Tuning a nanobody against a glycosyltransferase

The binder covers a mostly helical surface of a glycosyltransferase family 2 protein from Eubacteriales. Hydrophobic and charged side chains mingle here, and neighbouring loops extend the patch.

Target sequence: MKPLISVIVPIYKVEKYLAICVDSLLRQSYGNLEVILVDDGSPDECPAICDKYQNKDNRIKVIHKKNGGLSDARNVGLDIAQGEYVAFVDSDDFVDEDYIYKLYNALQQNRTSIAVCGSNMCDSG

Starting nanobody: QVQLQESGGGLVQAGGSLRLSCAASGNSYIFLYIGWYRQAPGKEREFVAAIAWSEITFYADSVKGRFTISRDNAKNTVYLQMNSLKPEDTAVYYCASLGGRYWGQGTQVTVSS

Structure prediction before any mutation:
């Protein structure tokens, strides 16, 4: 059984890109995900888009918070993450359909030397 | 290689309906977000509607309630149902992927009064 992986997506003023980002995560070949959308008090359509996604797919969790910046939004996502591994994905980009699977495989191949490193891989993606 | 092929344009009387289709092929990304844009003579290209892979939809205010976007994921095709057409809807309609990273060639829609 593949472990749960938490994907944290901090969101602020990305209404034109958010749907592209989230859908790329929902169609990942690695299916055992929770996708945590952290709305950092976005003044655009992002809060409503997040709520639409929560109603559409039960792997989505949404947090609406007062604006506090990227680090604060990431920490809020971490506080509720339940996955054995955590990844961060920028809300203005999208990822390959096998992105999470490749991350998981890399961790399995280097088990003895690598802890959770999702934040670095999210920054490159 | 990425291809977006529009069809369904034509001439229609005001108050009538048309259904545009956009068939997409290429890499696995192009169907994540498909939209329709239009450009009338002498005007800038403008957003009309878009649909995400998850079927969440977006509409320009000028077409809300008259146009409906939908998708068939099995056929990699997006549809724009255009009802209650007005002369100001006359334009070349373009299918675009990923918010404008890829474009079709366009299909002419002409609404006569």
């Amino acid at each position: 059984m593949k472990p749960l992986i938490s994907v944290i997506v901090p969101i602020y003023k990305v209404e034109k890109y958010l749907a592209i980002c989230v859908d790329s995560l929902l169609r990942q070949s690695y299916g055992n995900l929770e996708v945590i959308l952290v709305d950092d008090g976005s003044p655009d359509e992002c809060p409503a888009i997040c709520d639409k996604y929560q109603n559409k797919d039960n792997r989505i969790k949404v947090i609406h918070k007062k604006n506090g910046g990227l680090s604060d939004a990431r920490n809020v996502g971490l506080d509720i993450a339940q996955g054995e591994y955590v990844a961060f994905v920028d809300s203005d980009d999208f990822v390959d359909e096998d992105y999470i699977y490749k991350l998981y495989n890399a961790l399995q191949q280097n088990r003895t030397s690598i802890a959770v490193c999702g934040s670095n891989m999210c920054d490159s993606g | 290689q990425v291809q977006l092929q529009e069809s369904g344009g034509g001439l229609v009387q005001a108050g009538g309906s048309l259904r545009l289709s956009c068939a997409a092929s290429g890499n696995s990304y192009i169907f994540l977000y498909i939209g329709w844009y239009r450009q009338a003579p002498g005007k800038e290209r403008e957003f009309v509607a878009a649909i995400a892979w998850s079927e969440i939809t977006f509409y320009a205010d000028s077409v809300k309630g008259r146009f409906t976007i939908s998708r068939d994921n099995a056929k990699n095709t997006v549809y724009l149902q255009m009802n209650s057409l007005k002369p100001e809807d006359t334009a070349v309609y373009y299918c675009a992927s990923l918010g404008g990273r890829y474009w079709g060639q366009g299909t002419q829609v002409t609404v006569s009064s």

All structures and binding outcomes here are computational predictions, and none has been measured. Residues are numbered sequentially along each chain, without antibody numbering conventions. Every mutation is in the nanobody, and each variant is built on and compared with the reference, the best design so far.

Problem: What happens with Y33F in CDR1 and I56V in CDR2?

Solution: The pair is predicted to weaken binding greatly. In the reference, Y33 rests against target A19 and I20, and I56 against target K52 and Y53. The variant, short of a hydroxyl and a methyl group, cannot be placed reliably, and neither mutation can be singled out.

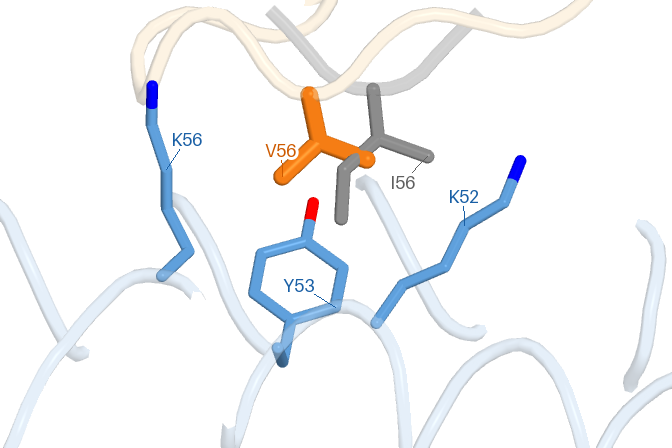
I56V beside target K52, Y53 and K56, with the old side chain gray, the new one orange and target residues blue. Each close-up shows one of several predicted models, with close polar atoms joined by dashes; the text counts only contacts that most of the models share.

Problem: How does R101K in CDR3 fare?

Solution: Predicted binding is essentially unchanged. R101 only grazes target F94, and lysine keeps the charge without any lasting contact, so there seems little to lose. The reference stands.

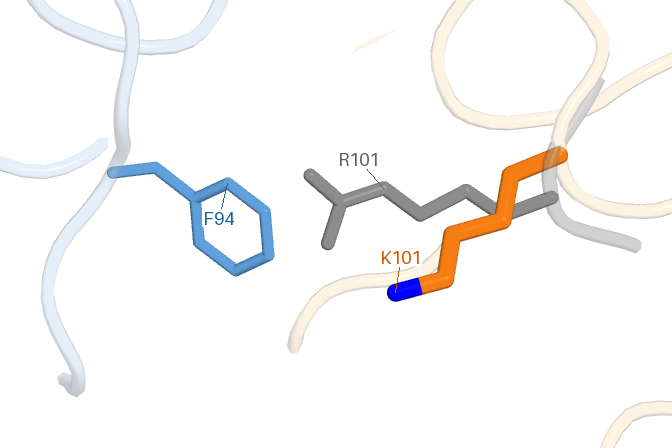
R101K near target F94.

Problem: What does S28R in CDR1 do?

Solution: It makes no real difference to predicted binding. The backbone hydrogen bond from S28 to target R27 gives way to salt bridges with target D96 and E97, and binder Y29 gains a hydrogen bond to the E97 backbone. The cost of stripping water from these charges may cancel the gain. Serine stays.

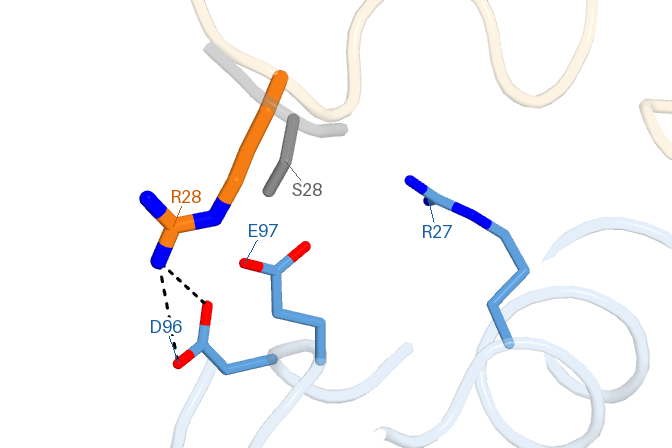
S28R with target R27, D96 and E97.

Problem: How does L98Y in CDR3 compare?

Solution: This is a much poorer predicted binder. L98 lies against target I20 and F94, a hydrophobic patch well suited to leucine. Tyrosine gives no dependable binding geometry, perhaps because its rigid ring is too large.

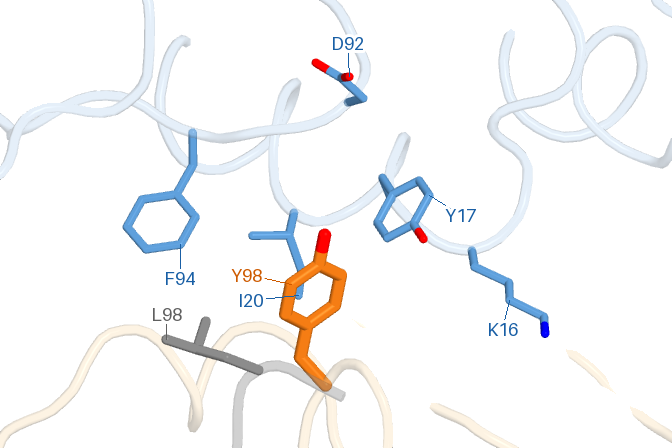
L98Y among target K16, Y17, I20, D92 and F94.

Problem: What follows from Y33W in CDR1?

Solution: Predicted binding stays about level. Tyrosine touches target A19 and I20, while tryptophan keeps only I20. The larger ring is tolerated but is not adopted.

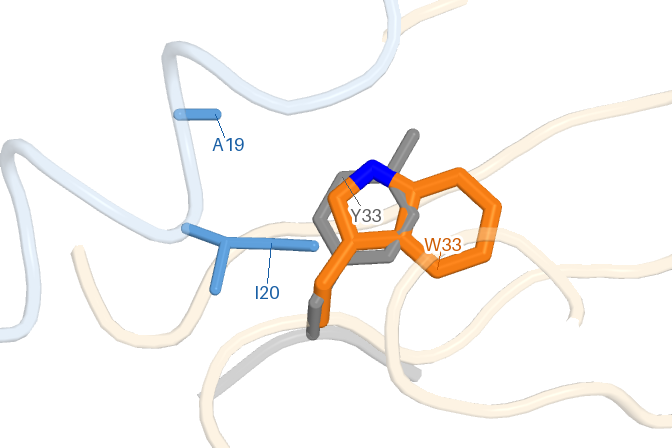
Y33W beside target A19 and I20.

Problem: What about S28N in CDR1 with L98S in CDR3?

Solution: Together they are predicted to weaken binding sharply, and the complex becomes uncertain. S28 bonds to target R27 through its backbone, which asparagine could also do. Losing leucine's hydrophobic cover of target I20 and F94 is a plausible cause, though the pair does not isolate it.

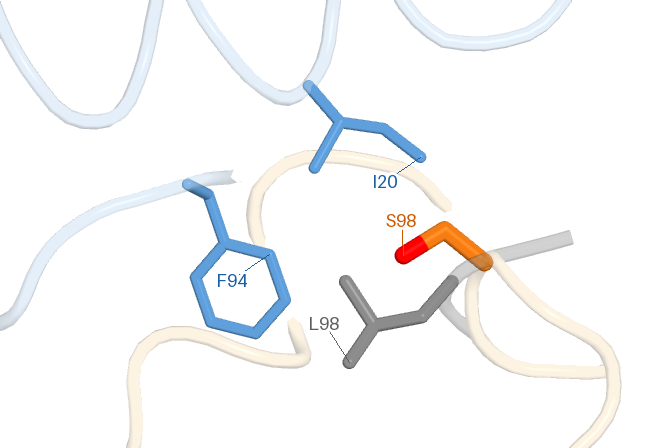
L98S near target I20 and F94, with the variant laid onto the earlier design's pose.

Problem: How do Y29F and Y33L, both in CDR1, perform?

Solution: The variant is a far poorer predicted binder, with no trustworthy placement. Y29 touches target F94 and D96 and hydrogen bonds to D96, a bond phenylalanine cannot make. Y33L also removes the ring beside target A19 and I20, so the cause remains open.

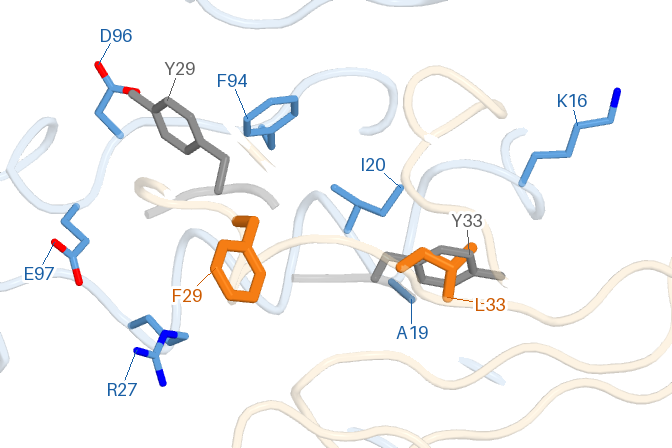
Y29F and Y33L with target A19, I20, F94, D96 and nearby residues.

Problem: What is the effect of A52I in CDR2?

Solution: Binding is predicted to be much weaker. A52 just brushes target A19, D23 and Y53, and the isoleucine variant finds no convincing position. A branched side chain may crowd this spot.

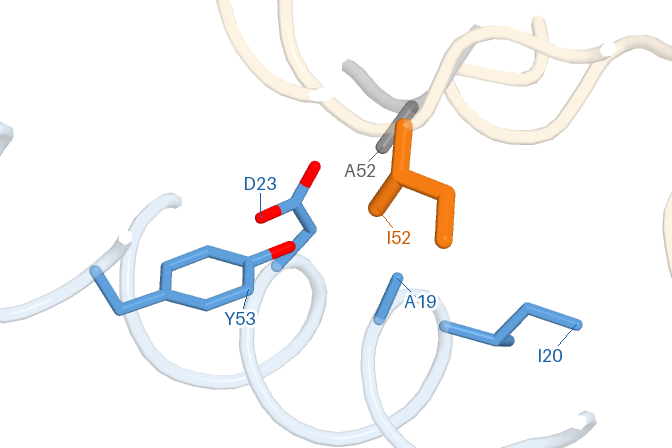
A52I near target A19, I20, D23 and Y53, with the variant laid onto the earlier design's pose.

Problem: Where does Y29S in CDR1 lead?

Solution: It is predicted to strengthen binding and becomes the reference. Serine gives up tyrosine's contacts with target D96, still touches target F94, and forms a hydrogen bond to target R27. A small polar side chain may let the loop settle more comfortably than a ring does.

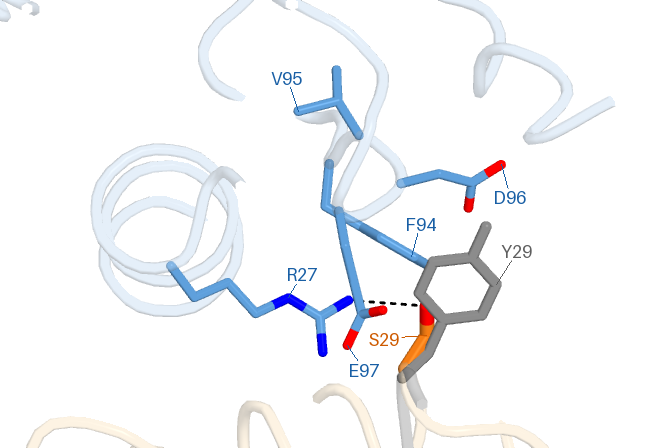
Y29S with target R27, F94, V95, D96 and E97.

Problem: What comes of L32F in CDR1 with R101T in CDR3?

Solution: Predicted binding falls steeply, and no reliable complex emerges. L32 nestles among target I20, D23, S24, R27 and F94, whereas R101 only skims F94. A ring may fit poorly in leucine's niche, but R101T could also contribute.

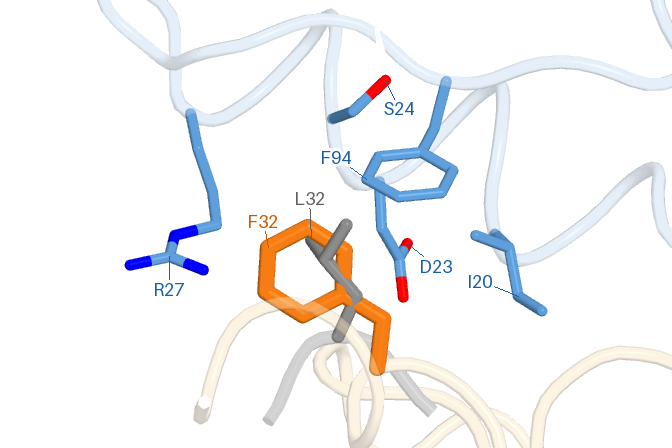
L32F among target I20, D23, S24, R27 and F94.

Problem: How does A52N in CDR2 turn out?

Solution: It is a far poorer predicted binder. Alanine lightly touches target D23 and Y53, and asparagine leaves the binder's placement in doubt. A polar and a hydrophobic replacement both fare badly, suggesting that space is the constraint.

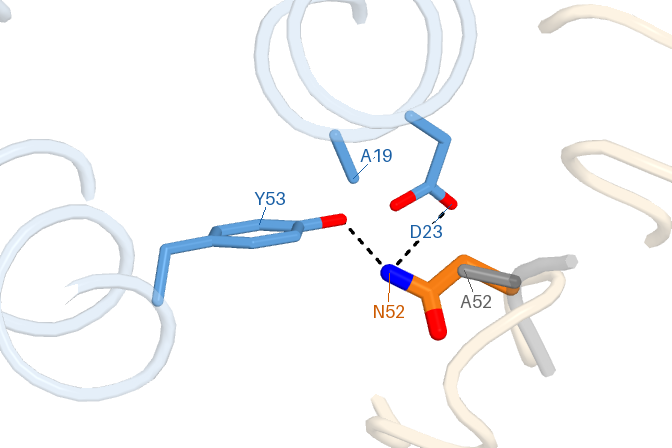
A52N near target A19, D23 and Y53.

Problem: What does S29G in CDR1 change?

Solution: It is predicted to weaken binding. Serine's hydrogen bond to target R27 and contact with target F94 disappear, leaving only a glancing touch on R27. Glycine may also loosen the loop, so S29 stays.

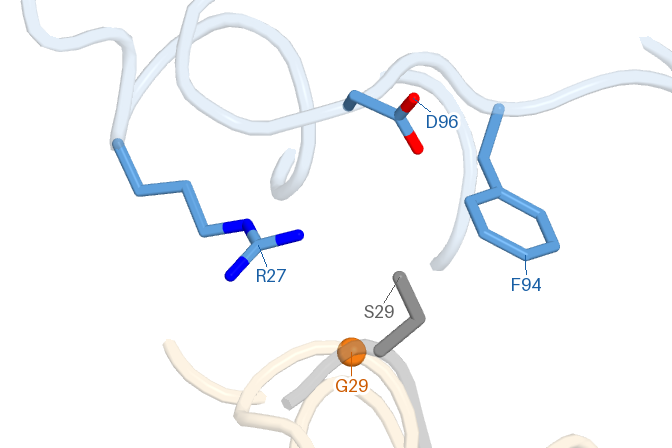
S29G with target R27, F94 and D96.

Problem: How does G99A in CDR3 perform?

Solution: This better predicted binder becomes the reference. Glycine grazes target I20, and alanine grazes target K16 as well. Such faint contacts hardly explain the gain; the methyl group may steady the loop beside binder L98.

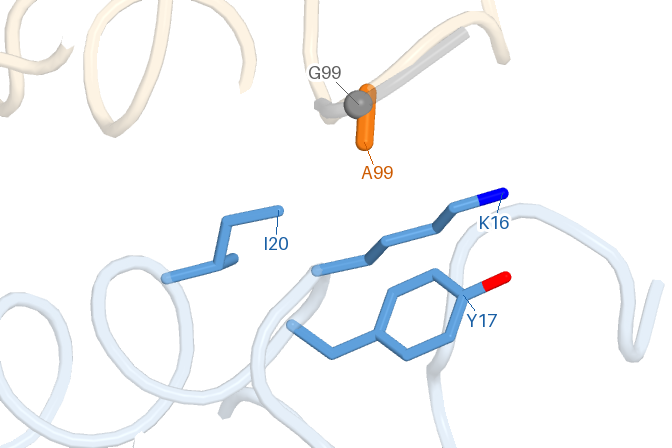
G99A near target K16, Y17 and I20.

Problem: What happens when Y33L joins I34M in CDR1?

Solution: The pair is predicted to strengthen binding, and both are carried forward. L33 keeps target I20 but lets go of A19, position 34 has no persistent target contact before or after, and binder S29 loses its hydrogen bond to target R27. The contacts do not explain the gain, and neither mutation earns sole credit. Leucine is evidently acceptable here, despite the earlier result alongside Y29F.

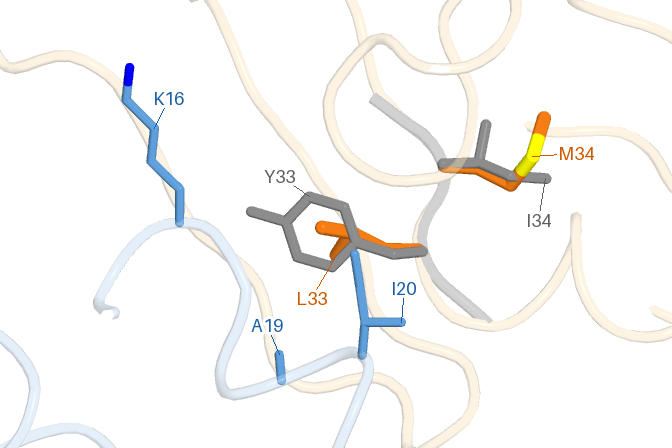
Y33L and I34M with target K16, A19 and I20.

Problem: How do S28Q and L33V in CDR1 compare?

Solution: They make a poorer predicted binder. Q28 keeps the backbone hydrogen bond to target R27, and V33 touches target A19 as well as I20. The contacts reveal no cause, and either mutation could be responsible.

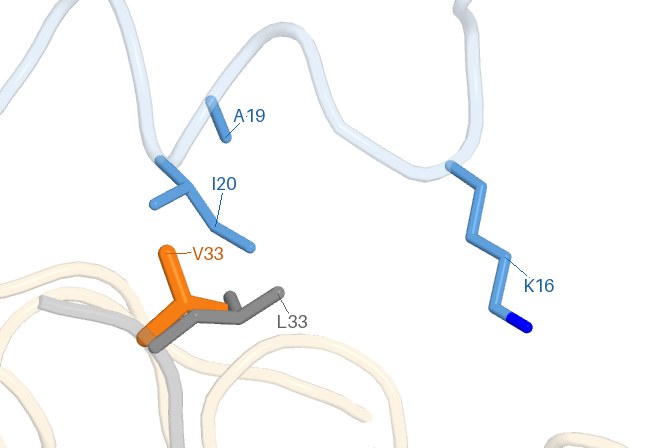
L33V beside target K16, A19 and I20.

Problem: What results from L32Q in CDR1?

Solution: Binding is predicted to weaken greatly, with no credible docked arrangement. Leucine sits among target I20, D23, S24, R27 and F94. Glutamine is similar in size but polar, and burying its amide against I20 and F94 is probably costly.

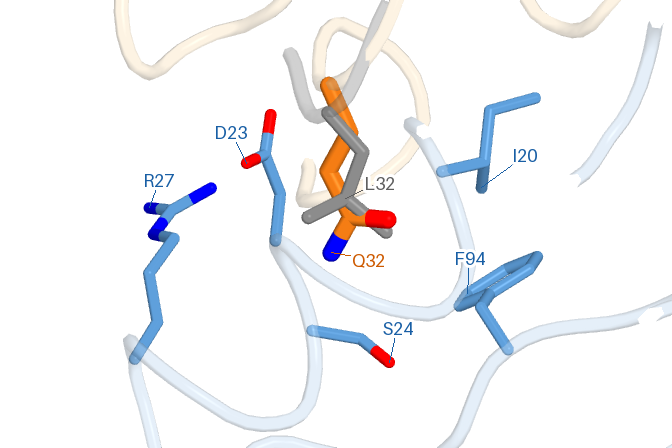
L32Q among target I20, D23, S24, R27 and F94.

The best design carries Y29S, Y33L, I34M and G99A. It is a far better predicted binder than the start, with a confidently modelled interface in which A99 now rests against target Y17.

Final nanobody: QVQLQESGGGLVQAGGSLRLSCAASGNSSIFLLMGWYRQAPGKEREFVAAIAWSEITFYADSVKGRFTISRDNAKNTVYLQMNSLKPEDTAVYYCASLAGRYWGQGTQVTVSS

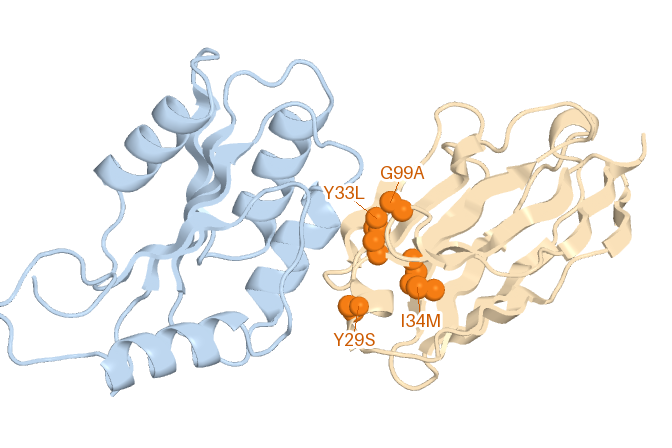
The whole final complex, with the target pale blue, the binder pale orange and side chains that differ from the start as orange spheres.

For this target, the predictions favor compact hydrophobic cover of its I20 and F94, supplied by binder L32 and L98, with L33 also against I20 and accompanied by M34. They favor small side chains nearby: serine at binder position 29 and alanine at 52 and 99.

In CDR2, binder W53 lies against target D23, L26 and R27, W53 and S54 hydrogen bond to D23, and S54 also bonds to target K56. Binder I56 covers target K52 and Y53, while F58 covers target A19 and I49. None of these binder residues is mutated alone, so their ideal side chains remain unknown.

On the binder, the predictions argue against enlarging A52, putting tyrosine at 98 or glutamine at 32, and using glycine at 29 or 99. Added salt bridges from position 28 bring no predicted benefit, so fit appears to matter more here than extra contacts.